A nanobody against the ribonuclease P protein, mutation by mutation

The target was the protein component of ribonuclease P from Flavobacteriales: MNQKYPTKEKLKQKREIDLLFGKGKWLTCGNLRVISIDLDKKPQEGLIVENQKVGVSVSKRYFKKAVHRNRIKRQLREVYRLNKSVFTTVFGAHSLSMIFWVSSEMPKDFKSLEQNFISLCKSKK

The starting binder was a nanobody (VHH) of 125 residues: EVQLVESGGGLVQPGGSLRLSCAASGFDLDEYSMSWVRQAPGKGLEWVATILSIFGLKYYVDSVKGRFTISRDNAKKSLYLQMNSLRAEDTAVYYCARNADDGYTPGGGIKYDHRGQGTLVTVSS

This is the structural model for those sequences.
């Protein structure tokens, strides 16, 4: 499975974001949360995606400065990119998802972030 | 200190309109999801509407969809509820509330960490 994160996999369209937050399901593990909807399991009339779409976010309530939020977002994209195969298997090949960092502290290091990400994926029922 | 102060309630005939306002202080309004909740006489608290901190997404209980509009003005530190086509069953004390959960969840299962004193809306002929 390739480890790229191309533009077609980025969640950006308002209709898809509205659907995700309206009908998606939350999963939390450690300092990560994800909201996700699998369109193969919950088809939506008039909406077909060719591939999974993933977005990342960090709230201003945790980090006031954009430079800190953007650094965390880049780490979230990297951990997704390197672990895409497990994420896809768990959440579905035609899913919409958004990944959140939900702590006021920066990730300690990339290894601990990656272990948190993998644990999040394994915690899905 | 976080404070929320509602205003704009009153007596209105069925079919009429009111606009509720909530003055927020002690926090940045755009960093939190915000809700309107209401309590009819002798009844429990009912969720009415939420505006999410992310993308400004708006959600409503089914009974008010198409009639009520939640909005906010971050510069004025104010949250609003525009209520149109009012019905007798909309009679309640309306509260402005700050969502405690950073999970961006709309709906009646969320917890609030701050709520104002309320403003009474009476819809009667």
């Amino acid at each position: 499975m390739n480890q790229k994160y191309p533009t077609k996999e980025k969640l950006k369209q308002k209709r898809e974001i509205d659907l995700l937050f309206g009908k998606g399901k939350w999963l939390t593990c450690g300092n990560l949360r994800v909201i996700s909807i699998d369109l193969d399991k919950k088809p939506q009339e008039g909406l077909i995606v060719e591939n999974q779409k993933v977005g990342v976010s960090v709230s201003k309530r945790y980090f006031k400065k954009a430079v800190h939020r953007n650094r965390i977002k880049r780490q979230l994209r990297e951990v997704y990119r390197l672990n895409k195969s497990v994420f896809t298997t768990v959440f579905g090949a035609h899913s919409l998802s958004m990944i959140f960092w939900v702590s006021s502290e920066m990730p300690k290091d990339f290894k601990s972030l990656e272990q948190n990400f993998i644990s999040l994926c394994k915690s899905k029922k | 200190e976080v404070q929320l102060v509602e205003s704009g309630g009153g007596l209105v005939q069925p079919g009429g309109s009111l606009r509720l306002s909530c003055a927020a202080s002690g926090f940045d309004l755009d960093e939190y999801s915000m809700s309107w909740v209401r309590q009819a006489p002798g009844k429990g608290l009912e969720w009415v509407a939420t505006i999410l901190s992310i993308f400004g997404l708006k959600y409503y209980v089914d009974s008010v969809k198409g009639r009520f509009t939640i909005s906010r003005d971050n510069a004025k530190k104010s949250l609003y509820l525009q209520m149109n086509s009012l019905r007798a069953e909309d009679t309640a004390v309306y509260y402005c509330a700050r969502n405690a959960d950073d999970g961006y969840t709309p709906g009646g299962g969320i917890k609030y960490d701050h709520r104002g004193q309320g403003t009474l809306v009476t819809v009667s002929s």

The site on the target included a helical stretch (K14, I17, D18, F21 and G22), strand residues (W26, R33, S57, M98 and F100) and loop residues (S59, K60, R61, Y62, K64 and V102). Numbering runs sequentially along each chain and follows no antibody scheme. Nothing here was measured; all structures and outcomes were computed. Each variant was made from, and compared with, the best design up to that point, called the working design.

The first variant combined two mutations in the binder's CDR3 loop, G to S at position 103 and Y to F at position 104, and was predicted to outperform the starting design. The original nanobody could not be placed on the target with confidence. Now S103 lay against target W26 and hydrogen-bonded to target R33, while F104 made a backbone hydrogen bond to that same tryptophan. This comparison could not divide the credit between the mutations, and both were carried forward.

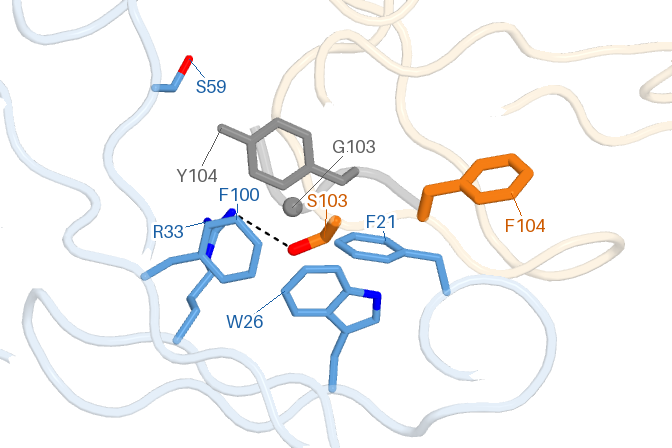
G to S at position 103 and Y to F at position 104, with old side chains in gray, new ones in orange and target residues, including W26 and R33, in blue. In every panel, a dashed line is a polar contact in that particular model; the description keeps to bonds found in a majority of the models.

Relative to the working design, D to R at position 101 in CDR3 was predicted to disfavor complex formation. The aspartate had rested against target R33 and formed a salt bridge with it, whereas the arginine variant had no reliable placement. A positive charge was probably unwelcome beside the target's arginines. D101 stayed.

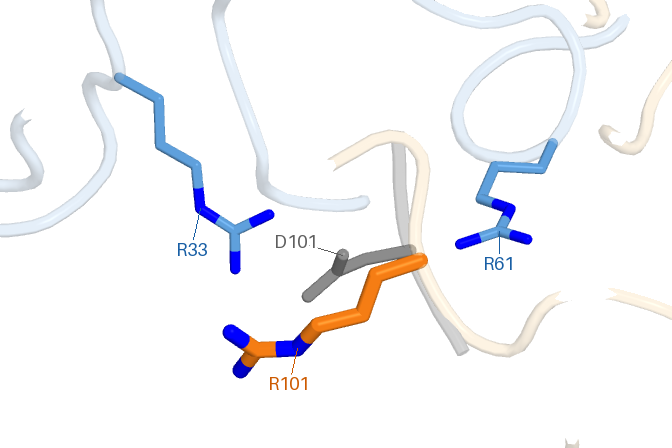
D to R at position 101, with target R33 and R61.

I to M at position 54 in CDR2 seemed to enhance predicted affinity. The isoleucine had touched target F21; the methionine lay against target F100 instead, and its binder neighbor F55 gained contact with F21. A flexible, unbranched side chain may have let the two binder residues share this hydrophobic surface more comfortably. M54 joined the working design.

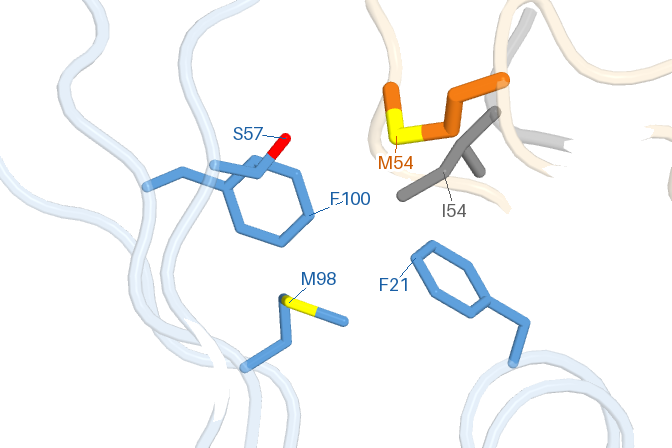
I to M at position 54, with target F21, S57, M98 and F100.

Y to L at position 59 in CDR2 was a predicted loss for binding. The tyrosine had hydrogen-bonded to both the side chain and the backbone of target D18 while lying across D18, F21 and G22. Leucine kept only the F21 contact, and a new backbone hydrogen bond from binder N99 to target R61 did not make up the difference. This part of the helix appeared to suit a residue offering both a broad ring and a hydroxyl, and Y59 was retained.

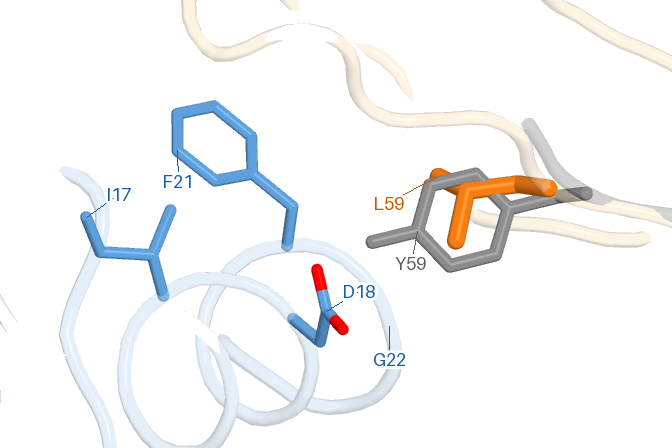
Y to L at position 59, with target I17, D18, F21 and G22.

For P to L at position 106 in CDR3, the computed verdict was neutral for binding. Leucine preserved proline's contact with target G22 and added a hydrogen bond between its backbone and that of target F21. Elsewhere, binder N99 gained a backbone hydrogen bond to target R61, but binder L57 lost contact with target F21, as did binder Y59 with target G22. The gains and losses may have cancelled. P106 remained.

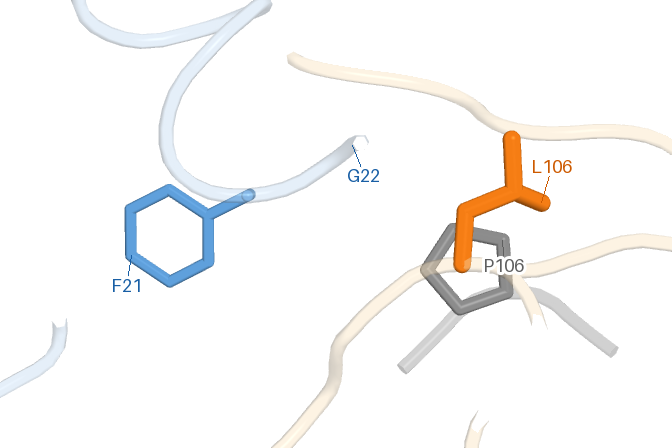
P to L at position 106, with target F21 and G22.

The binder bearing D to I at position 102 in CDR3 was predicted to outperform the working design. The aspartate had hydrogen-bonded to target S59. Isoleucine gave that up and nestled against target R61, F100 and V102, while binder E31 also came into contact with R61. Those surroundings were largely nonpolar, counting the arginine's carbon chain, so a compact hydrophobic residue probably suited them better than a charge that is costly to take out of water. I102 was adopted.

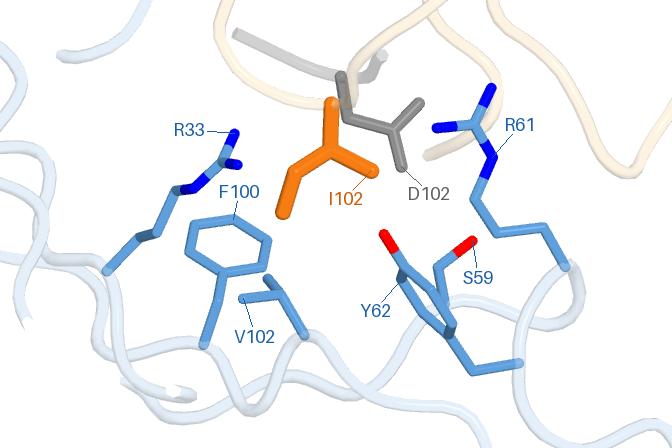
D to I at position 102, among target residues including S59, R61, F100 and V102.

Compared with this new working design, I to W at position 102 was predicted to disfavor complex formation strongly. Tryptophan kept the contacts with target R61, F100 and V102, reached target W26, R33 and Y62 as well, and hydrogen-bonded to Y62. The contacts alone therefore did not explain the result. The large ring may have been accommodated only at a cost to the loop's fit, a reminder that touching more residues need not improve a design. I102 was kept.

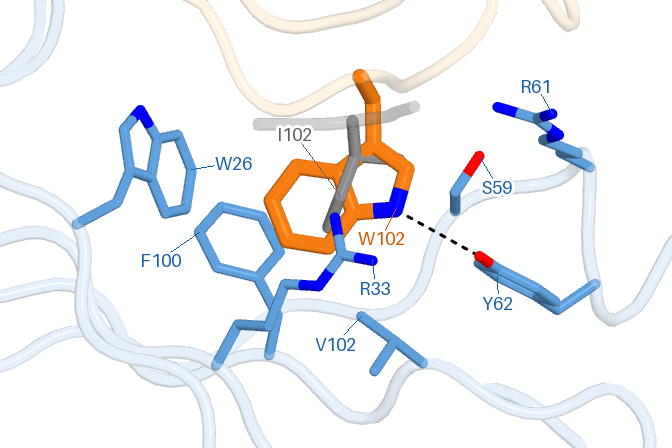
I to W at position 102, among target residues including W26, R33, Y62 and F100.

F to Y at position 55 in CDR2 seemed to leave predicted affinity intact. Either ring sat against target I17, F21 and M98, which suggested that the ring did the work and the added hydroxyl was merely tolerated. The working design kept F55.

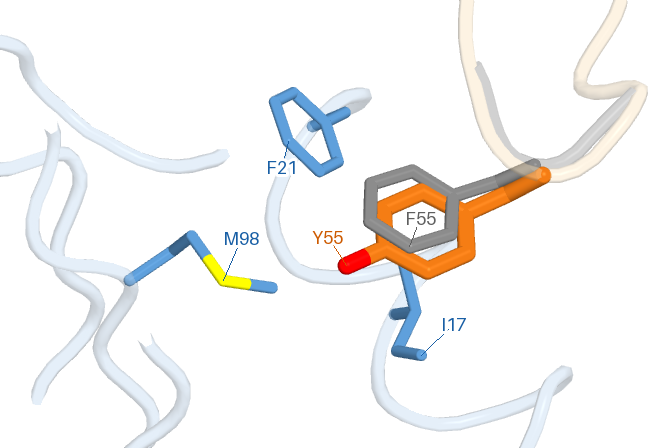
F to Y at position 55, with target I17, F21 and M98.

P to H at position 106 was a loss for modelled binding. Both residues touched target G22, so the contacts offered no explanation. Since leucine had been tolerated, the trouble more likely lay in histidine's polarity or shape than in the removal of proline. The mutation was dropped.

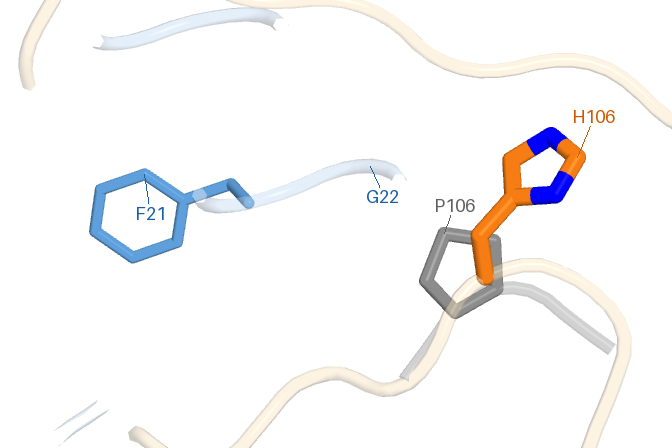
P to H at position 106, with target F21 and G22.

For F to Y at position 104, a return to the starting residue, the computed verdict was strongly destabilizing for binding. The backbone hydrogen bond to target W26 survived, although binder Y59 no longer packed against target D18. That small change hardly explained so large an effect. Still, the variant isolated one of the first two mutations and showed that F104 mattered in this design. A hydroxyl that had been harmless at binder position 55 was costly here, and F104 stayed.

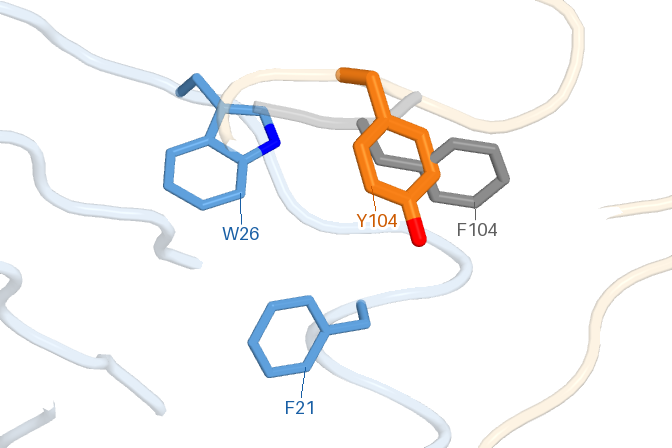
F to Y at position 104, with target F21 and W26.

The binder bearing D to Y at position 30 in CDR1 was predicted to underperform the working design. The aspartate had formed a salt bridge with target K60, while the tyrosine found no lasting partner. Binder D28 also lost its salt bridge with target K64, and binder E31 its contact with target R61. D30, which was retained, may thus have helped hold this whole acidic stretch against the target's basic loop.

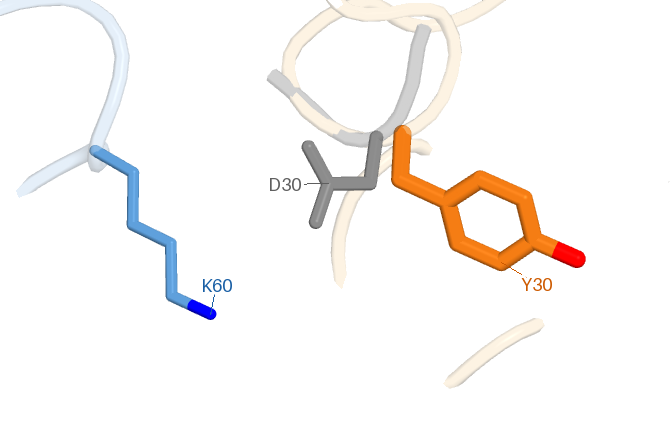
D to Y at position 30, with target K60.

Relative to the working design, D to E at position 101 was predicted to leave complex formation about unchanged. The salt bridge with target R33 disappeared, and the glutamate only grazed target R61. Taken with the arginine variant, this suggested that a negative charge near these basic residues mattered more than one particular salt bridge. The glutamate was not carried forward.

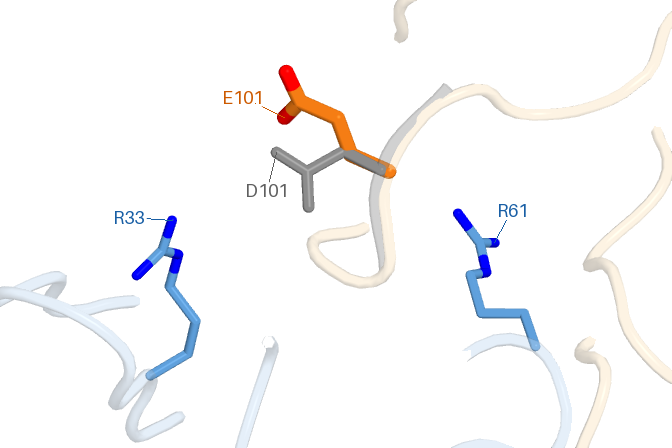
D to E at position 101, with target R33 and R61.

L to N at position 57 in CDR2 seemed to preserve predicted affinity. Leucine had spread over target K14, I17, D18 and F21, whereas asparagine touched only D18 and hydrogen-bonded to it. Binder Y59 lost a hydrogen bond to that aspartate, binder D28 lost its salt bridge with target K64, and binder D30 gained packing against target K60. The new interactions perhaps offset the lost ones, and L57 remained in the working design.

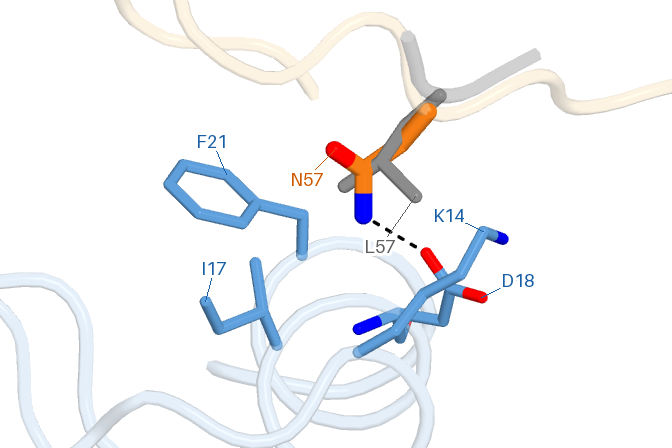
L to N at position 57, with target K14, I17, D18 and F21.

I to Y at position 102 was a large predicted loss for binding. Tyrosine still touched target F100 and V102, but exchanged isoleucine's contact with target R61 for contacts with target W26 and Y62. Two aromatic replacements had now fared much worse than isoleucine, supporting the inference that this spot suited a smaller, aliphatic side chain. I102 stayed.

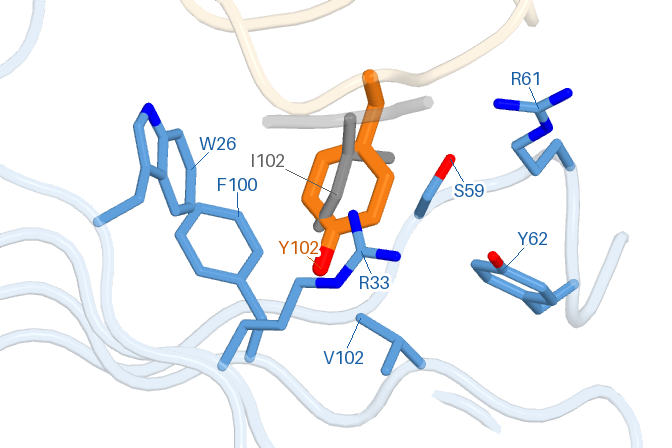
I to Y at position 102, among target residues including W26, R61, Y62, F100 and V102.

D to Q at position 101 was computed to be strongly destabilizing for binding. Where aspartate had paired with target R33, the glutamine variant could not be positioned with confidence at all. Glutamine is close in size to the tolerated glutamate but uncharged, so the comparison pointed again to negative charge. The working design kept D101.

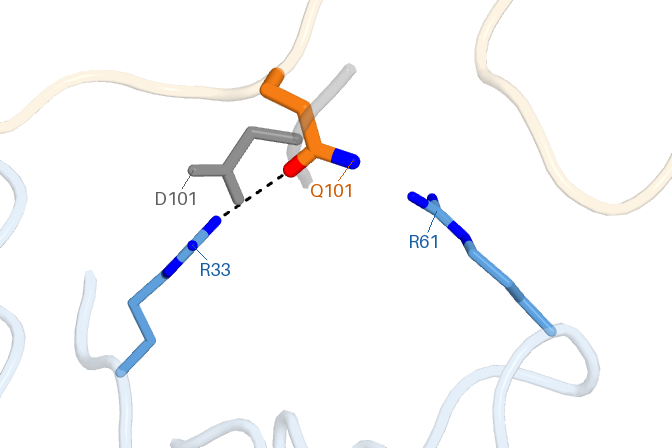
D to Q at position 101, with target R33 and R61.

The binder bearing E to Q at position 31 in CDR1 was predicted to underperform the working design. Glutamine lay against target K60 and R61 just as glutamate had, but neighboring binder D30 lost its salt bridge with K60. The charge of E31 probably helped draw CDR1 toward the basic loop even without a salt bridge of its own. E31 was retained.

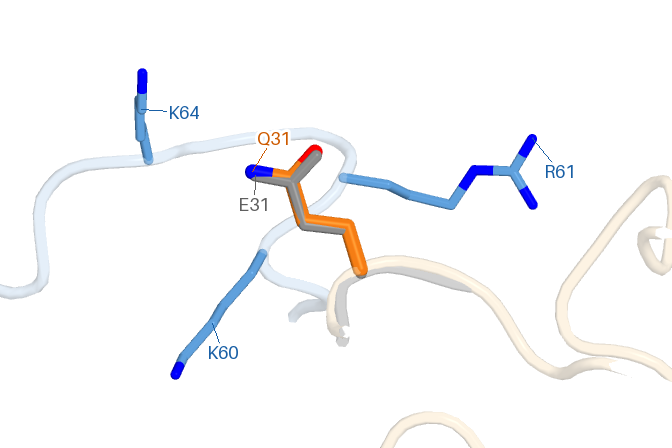
E to Q at position 31, with target K60, R61 and K64.

Together, F to Y at position 104 and K to I at position 111, both in CDR3, were predicted to disfavor complex formation strongly relative to the working design. Beforehand, F104 had made its backbone hydrogen bond to target W26, and K111 had made no consistent contact with the target. Afterward, no dependable arrangement of the complex emerged. Y104 alone had already been very damaging, so the effect of I111 could not be judged. Neither mutation was kept.

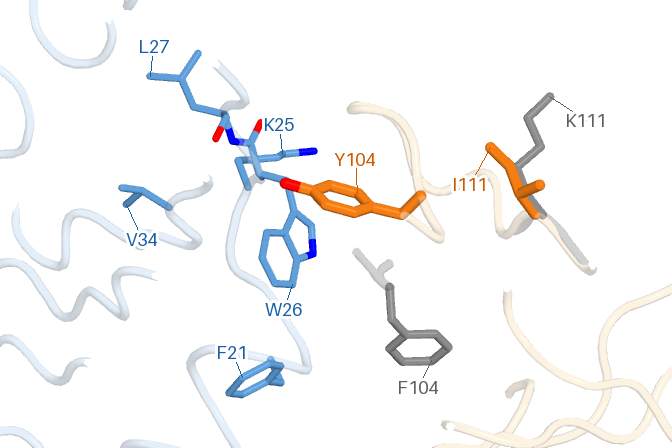
F to Y at position 104 and K to I at position 111, overlaid on the working design's pose, with target F21, K25, W26, L27 and V34.

The best design overall carried I to M at position 54, D to I at position 102, G to S at position 103 and Y to F at position 104. It was predicted to be far better than the starting nanobody, and its interface was modelled with confidence.

Its sequence was: EVQLVESGGGLVQPGGSLRLSCAASGFDLDEYSMSWVRQAPGKGLEWVATILSMFGLKYYVDSVKGRFTISRDNAKKSLYLQMNSLRAEDTAVYYCARNADISFTPGGGIKYDHRGQGTLVTVSS

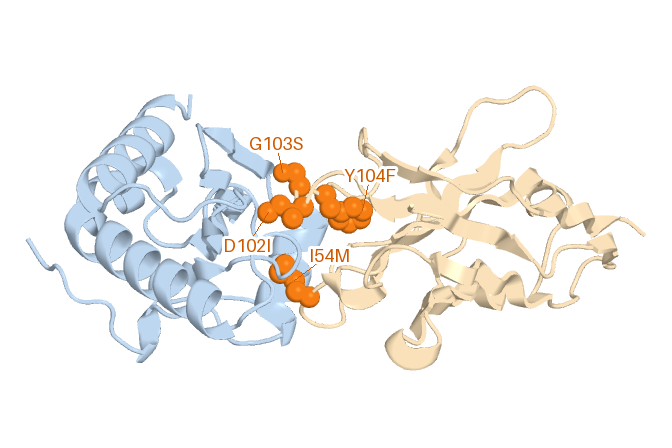
The whole final complex, with the target in pale blue, the binder in pale orange and side chains that differ from the start as orange spheres.

Taken together, the predictions favored a binder that met the target's basic residues with acidic ones. In CDR1, D28 and D30 paired with target K64 and K60, and E31 lay against target K60 and R61. In CDR3, D101 paired with target R33, though glutamate served about as well.

Against the target's helix and nearby hydrophobic strand, they favored methionine at binder position 54, phenylalanine or tyrosine at 55, and tyrosine at 59 to hydrogen-bond with target D18. Binder position 57 accepted either leucine or asparagine. In CDR3, they favored isoleucine at 102, phenylalanine at 104, and proline or leucine at 106. Binder S103 linked target W26 and R33, but its contribution was never tested alone.

The changes to avoid, by these predictions, were removing the binder's negative charge at position 30, 31 or 101, or placing leucine at 59, a bulky aromatic at 102, tyrosine at 104 or histidine at 106.